The binder covered a largely hydrophobic helical surface, together with neighboring loop residues, on an SRPBCC family protein from a Hydrogenedentes bacterium. All structures and binding effects described here were computed rather than measured, and experiments might show otherwise.

Target sequence: MARYSGEHTETFTVNAPIETAKAHFSNLETIATHYGDVKQWKKVRSDTLRLVLEPRTEIGVTFNGEHSCKWTFTSDNVLEWKSVGKGNMHSEGIATFTSVGKNKTRIEYTERMDCEMEVNFLVARLISPVVARQIRDGVKSYLERMRDALPRK

Starting minibinder of 84 residues: SYDELEEKLSKMSKEEILKMLREILDFVLSVLDKYGGKLDEEAEEIIDRAMDYAEFIVAYLLKEYGPQGVLDVLRDFAEKLARR

In the starting model, binder Leu25, Met51, Leu74, Phe77 and Leu81 gathered around the patch formed by target Leu122, Val123 and Leu126. Binder Asp48, Asp52 and Glu55 formed salt bridges with target Arg125. The interface continued along the target helix to Pro129, Val130 and Arg133, and reached the target loop residues Ile59 and Asn120. Each mutant was made from the running best and compared with it.

The first mutant carried Leu71Phe in binder helix 4, where the leucine lay against target Ile59 and Val130. It ranked about level with the starting design and was not kept. The phenylalanine retained those neighbors and also reached target Glu58 and Gln134, so the site appeared to have room for a ring without rewarding it.

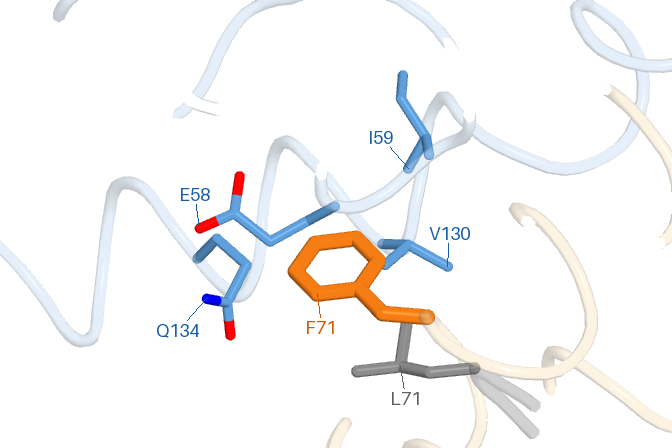
Leu71Phe is shown with the old side chain in gray, the new one in orange, and target Glu58, Ile59, Val130 and Gln134 in blue. Here and below, any dashes link polar atoms that lie close in one sampled model; the text counts only contacts that most of the models share.

Gly66Glu + Leu71Phe combined the same substitution with a change at a binder loop glycine that only grazed target Arg133. The pair was computed to be neutral, and the starting design stayed in place. Glu66 remained marginal to Arg133, while Phe71 contacted target Val130 and Gln134. The new carboxylate formed no salt bridge, perhaps because the loop held it too far away.

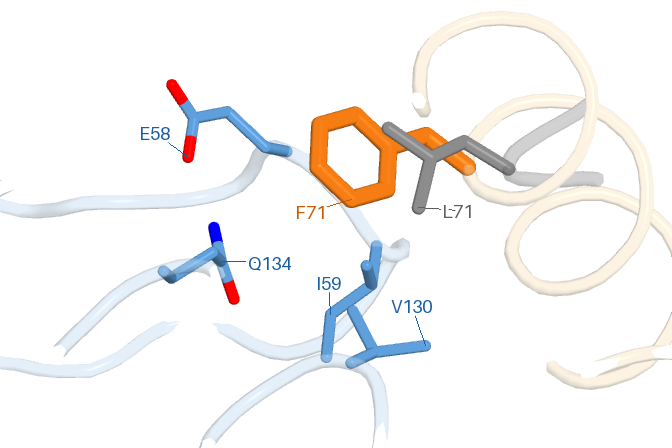
Leu71Phe is shown in the double mutant with target Glu58, Ile59, Val130 and Gln134.

Ile47Phe + Leu74Met altered a helix 3 isoleucine that skimmed target Leu122 and a helix 4 leucine that rested on target Ile59 and Leu126. This mutant underperformed in silico and was dropped. Phe47 made fuller contact with Leu122, and Met74 added target Val130 to the leucine's partners. These gains did not explain the result, and neither mutation could be singled out.

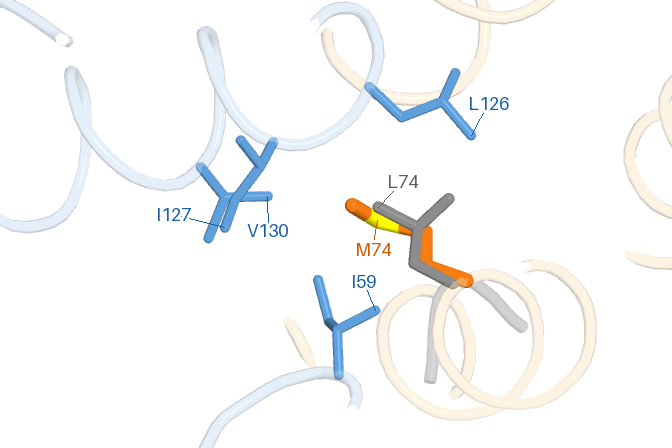
Leu74Met appears beside target Ile59, Leu126, Ile127 and Val130.

Leu62Asp placed a short acidic side chain in binder helix 3, where the leucine had touched target Pro129 and Val130. The mutation was computed to be favorable, and this mutant became the running best. Asp62 stayed against Val130 and formed a salt bridge with target Arg133, a charge pairing that was the likely source of the gain. The surrounding fit also shifted: binder Val58, Ala59 and Leu74 picked up target Leu126, Pro129 and Ile127, respectively, while binder Leu71 and Leu74 drew away from target Ile59.

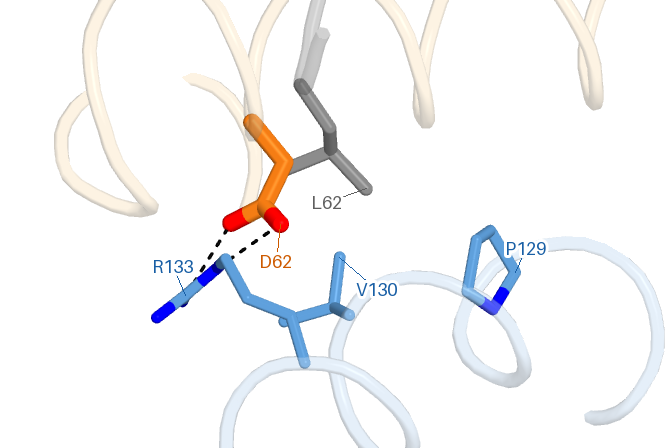
Leu62Asp is shown with target Pro129, Val130 and Arg133.

With Asp62 carried forward, Leu81Val shortened a residue near the end of binder helix 4 that contacted target Asn120 and Leu122. It was predicted to be harmless but offered no advantage and was not adopted. Valine kept Asn120 and lost Leu122, suggesting that contact with Leu122 from this position was dispensable.

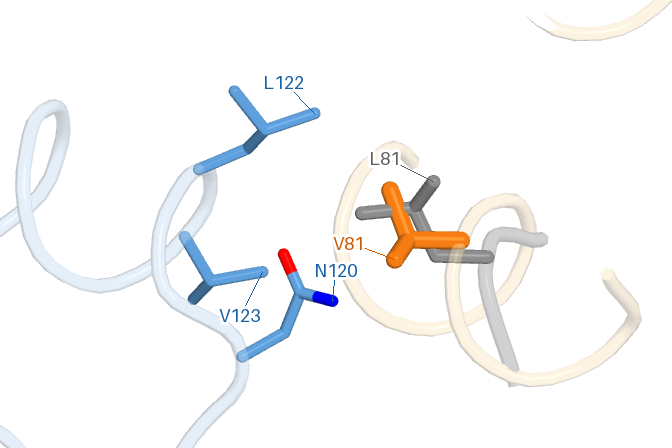
Leu81Val appears next to target Asn120, Leu122 and Val123.

Leu81Trp put a much larger side chain in place of the same leucine, beside target Asn120 and Leu122. The ranking was essentially unchanged, and leucine was retained. Tryptophan touched both residues, although the salt bridge from binder Glu55 to target Arg125 and the contact of binder Ala78 with target Val123 disappeared. The position seemed to accept a wide range of hydrophobic sizes.

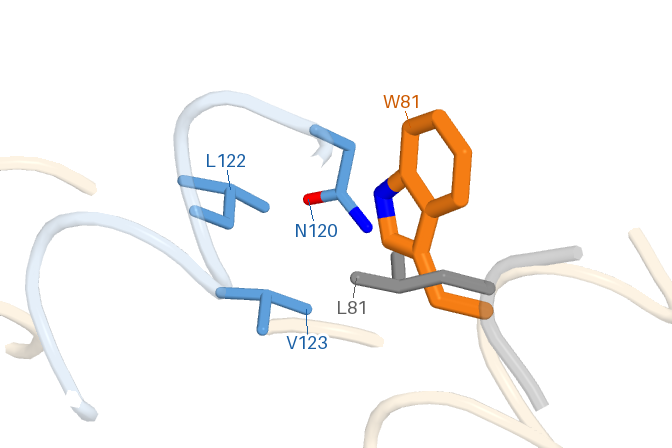
Leu81Trp is drawn with target Asn120, Leu122 and Val123.

Leu81Ala reduced the side chain facing target Asn120 and Leu122 to a methyl group. This mutant came out behind in the prediction and was set aside. Alanine only brushed Asn120, and close contact was lost between binder Glu55 and target Arg125 and between binder Leu74 and target Ile127. Given the tolerance of valine and tryptophan, the site probably needed a minimum of nonpolar bulk more than a particular shape.

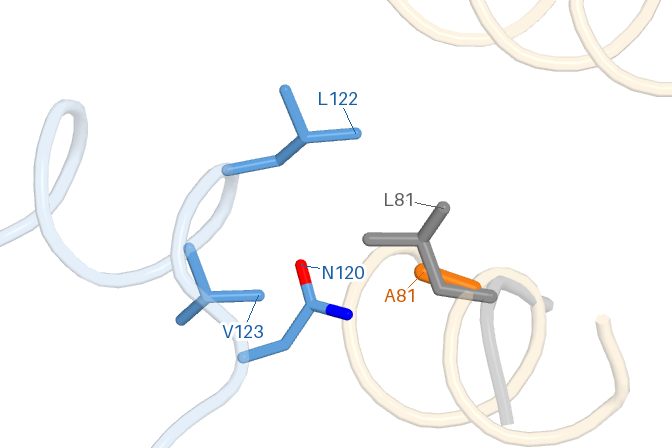
Leu81Ala is shown alongside target Asn120, Leu122 and Val123.

Asp62Leu + Leu74Phe restored leucine at the position paired with target Arg133 and enlarged the residue lying on target Leu126 and Ile127. The combination ranked lower than the running best. Phe74 added target Val130. Leu62 touched target Pro129 and Val130 and made a backbone hydrogen bond to Arg133, but the salt bridge was gone, as were the contacts gained earlier by binder Val58 and Ala59. Reversal of Leu62Asp was a plausible cause, leaving the effect of Phe74 unresolved.

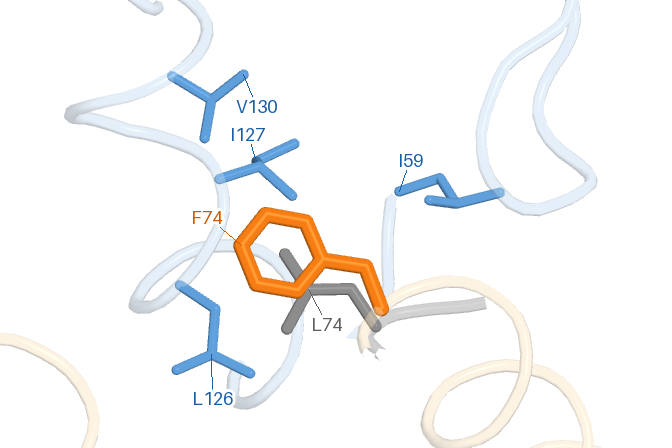
Leu74Phe appears among target Ile59, Leu126, Ile127 and Val130.

Asp62Gly + Ala78Val removed the side chain that met target Val130 and Arg133 and enlarged a helix 4 alanine touching target Val123. Together they were predicted to be harmful, and neither was kept. Val78 still met Val123, whereas Gly62 offered only a backbone hydrogen bond to Arg133, and nearby contacts reverted toward the starting pattern. The missing salt bridge and glycine's low helix propensity may both have mattered, although a cost from valine could not be excluded.

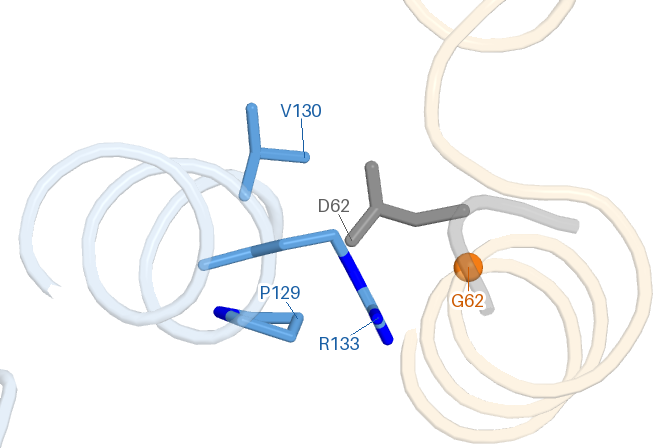
Asp62Gly is drawn beside target Pro129, Val130 and Arg133.

Asp62Ser exchanged the acidic partner of target Arg133 for a small, uncharged polar residue. On its own, this mutation was computed to be unfavorable, so aspartate stayed. Serine touched target Pro129 and made a backbone hydrogen bond to Arg133, while binder Ala78 lost target Val123. The comparison suggested that aspartate's advantage came from its charge, and that small size and polarity were insufficient.

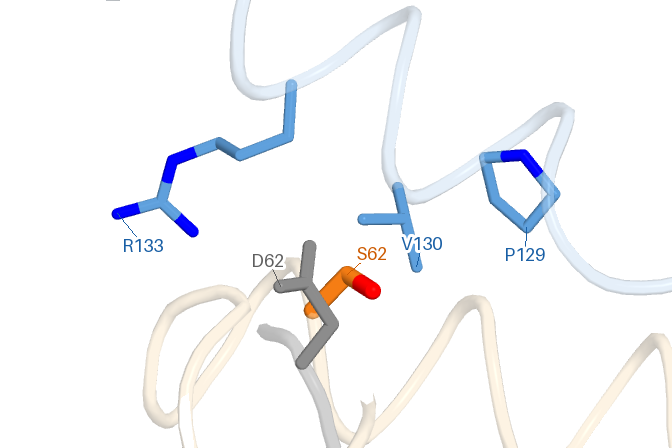
Asp62Ser is shown near target Pro129, Val130 and Arg133.

Leu25Ile + Val58Phe changed residues in binder helices 2 and 3 that both leaned on target Leu126. The mutant underperformed the running best in silico. Ile25 kept only a glancing contact with Leu126, while Phe58 remained against it; elsewhere, binder Leu74 regained target Ile59 and binder Ala78 lost target Val123. Either looser coverage by isoleucine or crowding by the ring could have been responsible.

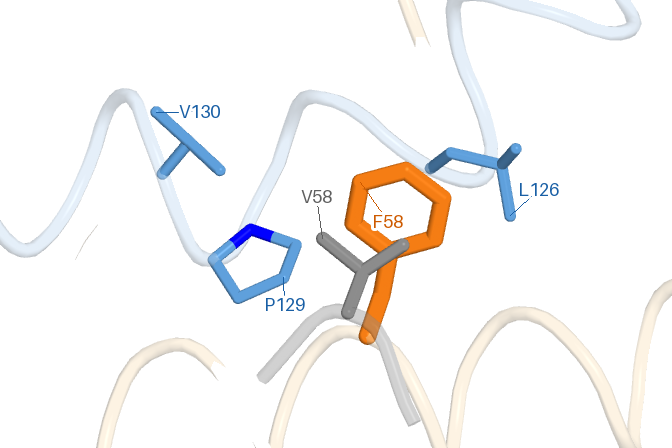
Val58Phe is shown in the double mutant with target Leu126, Pro129 and Val130.

Asp62Glu + Arg75Lys preserved the charges of both the residue bridging to target Arg133 and a helix 4 residue lying against target Ile59. The prediction placed it about even with the running best, which was retained. Glu62 kept the salt bridge and added a backbone hydrogen bond to Arg133 and contact with target Pro129. Lys75 still met Ile59, though binder Ala78 lost target Val123. Either acid thus appeared able to serve at position 62.

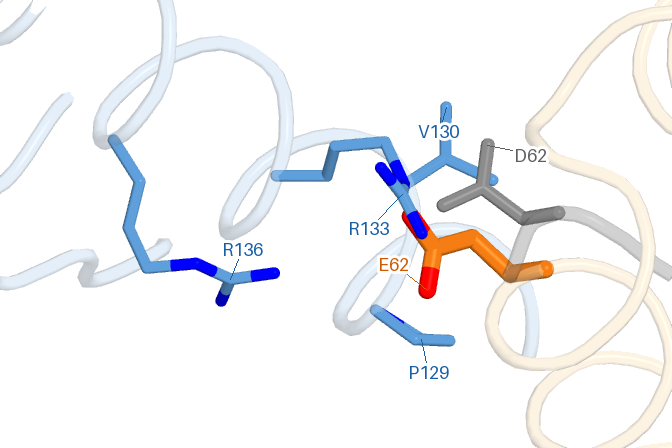
Asp62Glu appears with target Pro129, Val130, Arg133 and Arg136.

Val58Phe was next made alone, replacing the valine that sat against target Leu126. It ranked lower and was discarded. The ring spread across target Leu126, Pro129 and Val130, and new contacts appeared elsewhere, but binder Ala59 lost Pro129 and binder Asp62 no longer fitted closely against target Val130 and Arg133. The bulky group probably displaced useful neighbors, which could also account for the result with Leu25Ile + Val58Phe.

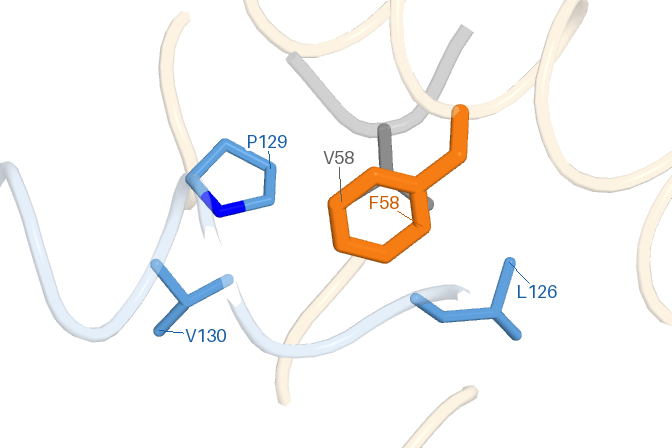
Val58Phe is drawn with target Leu126, Pro129 and Val130.

Arg75Val + Leu81Asn altered two helix 4 residues, the first adjoining target Ile59 and the second target Asn120 and Leu122. In the prediction the pair came out behind, and it was not carried forward. Val75 maintained contact with Ile59, while Asn81 traded the leucine's nonpolar contacts for a hydrogen bond to Asn120. Binder Leu74 and Ala78 also lost target Ile127 and Val123, respectively. A need for hydrophobic bulk at position 81 would fit all the variants there, but Arg75Val may have contributed.

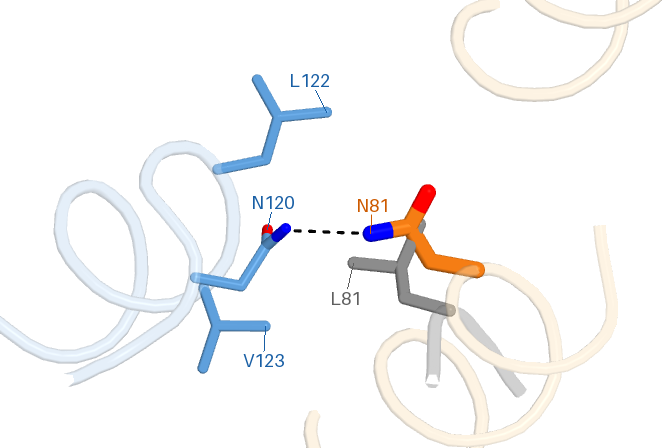
Leu81Asn is shown beside target Asn120, Leu122 and Val123.

Leu71Phe + Leu74Phe introduced rings on adjacent turns of binder helix 4. In the running best, Leu71 only skirted target Glu58, Ile59 and Val130, and Leu74 contacted target Leu126 and Ile127. The mutant outperformed that design in silico and replaced it. Phe71 settled against Glu58 and Ile59, Phe74 spanned Ile59, Leu126, Ile127 and Val130, and binder Val58 reached target Pro129. Renewed coverage of the target loop may have supplied the benefit, although neither mutation was tested alone in the Asp62 background.

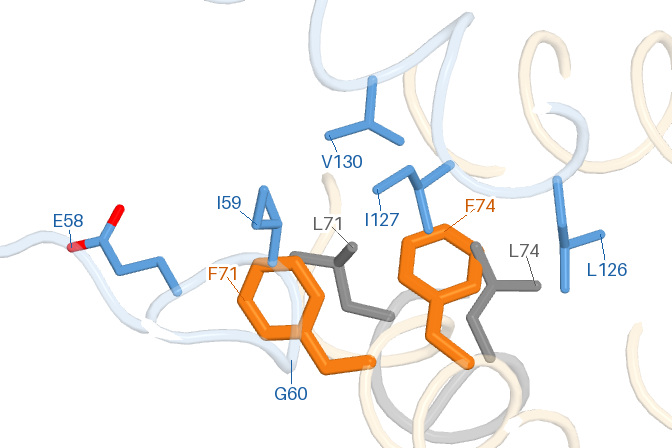
Leu71Phe + Leu74Phe is shown with target Glu58, Ile59, Gly60, Leu126, Ile127 and Val130.

Phe74Ala then removed the newly installed ring that lay across target Ile59, Leu126, Ile127 and Val130. The mutation was predicted to be helpful, and it joined Asp62 and Phe71 in the running best. Ala74 made only faint contact with the target, while binder Phe71 gained target Val130. Removing one ring may have let the other seat more comfortably, though the contacts did not fully explain why giving up so much surface was favored.

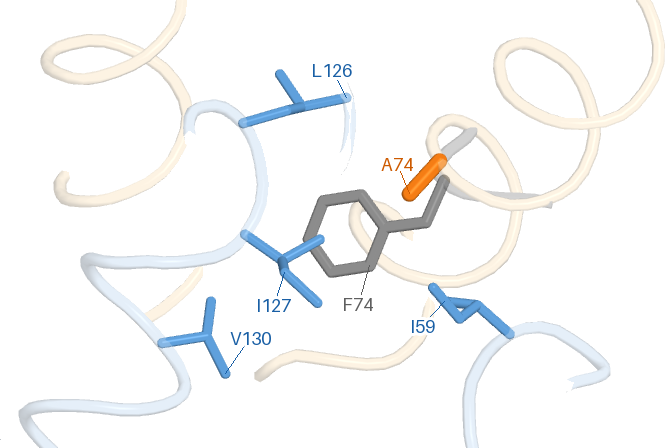
Phe74Ala appears with target Ile59, Leu126, Ile127 and Val130.

Ala78Glu introduced a longer, charged side chain where the binder alanine touched target Val123. It was computed to make little difference, and alanine was retained. Glutamate preserved the contact without forming a salt bridge, possibly by resting its nonpolar stem on Val123 and leaving its carboxylate in solvent.

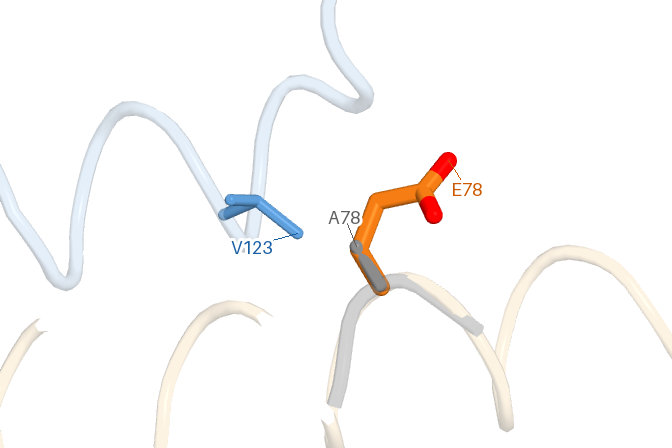
Ala78Glu is shown next to target Val123.

The best design overall differed from the start by Leu62Asp + Leu71Phe + Leu74Ala. It ranked far higher than the starting design, and its interface was predicted with confidence.

Final sequence: SYDELEEKLSKMSKEEILKMLREILDFVLSVLDKYGGKLDEEAEEIIDRAMDYAEFIVAYLDKEYGPQGVFDVARDFAEKLARR

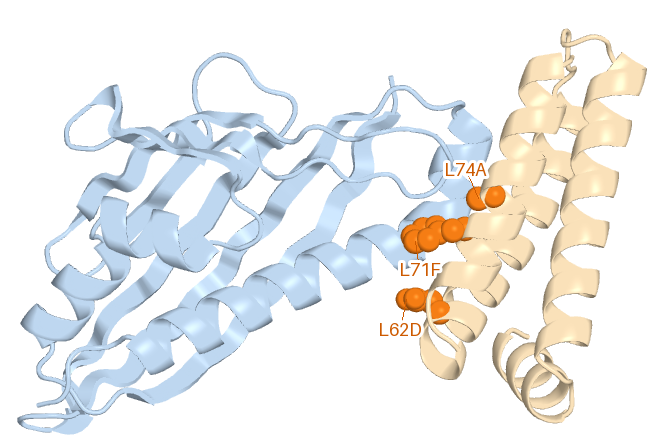
The whole final complex is shown with the target in pale blue, the binder in pale orange, and the side chains that differ from the start as orange spheres.

Taken together, the predictions favored a binder that covered the target's hydrophobic helix face and offered acids to the arginines beside it. Binder Leu25, Met51, Val58, Phe77, Ala78 and Leu81 covered the patch of target Leu122, Val123 and Leu126, and binder Val70 met target Val130. Binder Asp48, Asp52 and Glu55 paired with target Arg125, although these acids were never varied. The clearest preference was for a negative charge at binder position 62, opposite target Arg133, with glutamate apparently able to stand in for aspartate.

Along binder helix 4, the favored arrangement was an aromatic residue at position 71, against target Glu58, Ile59 and Val130, with a small residue at 74. This depended on context, since Phe71 alone had made no difference to the starting design. Position 81 accepted hydrophobic side chains from valine to tryptophan, and position 78 tolerated glutamate. The predictions argued against an uncharged residue at 62, a bulky ring at 58 and alanine at 81, and less certainly against a polar residue at 81. Added contact alone was a poor guide to predicted binding, which appeared to depend more on matched charges and on side chains that left their neighbors room to fit.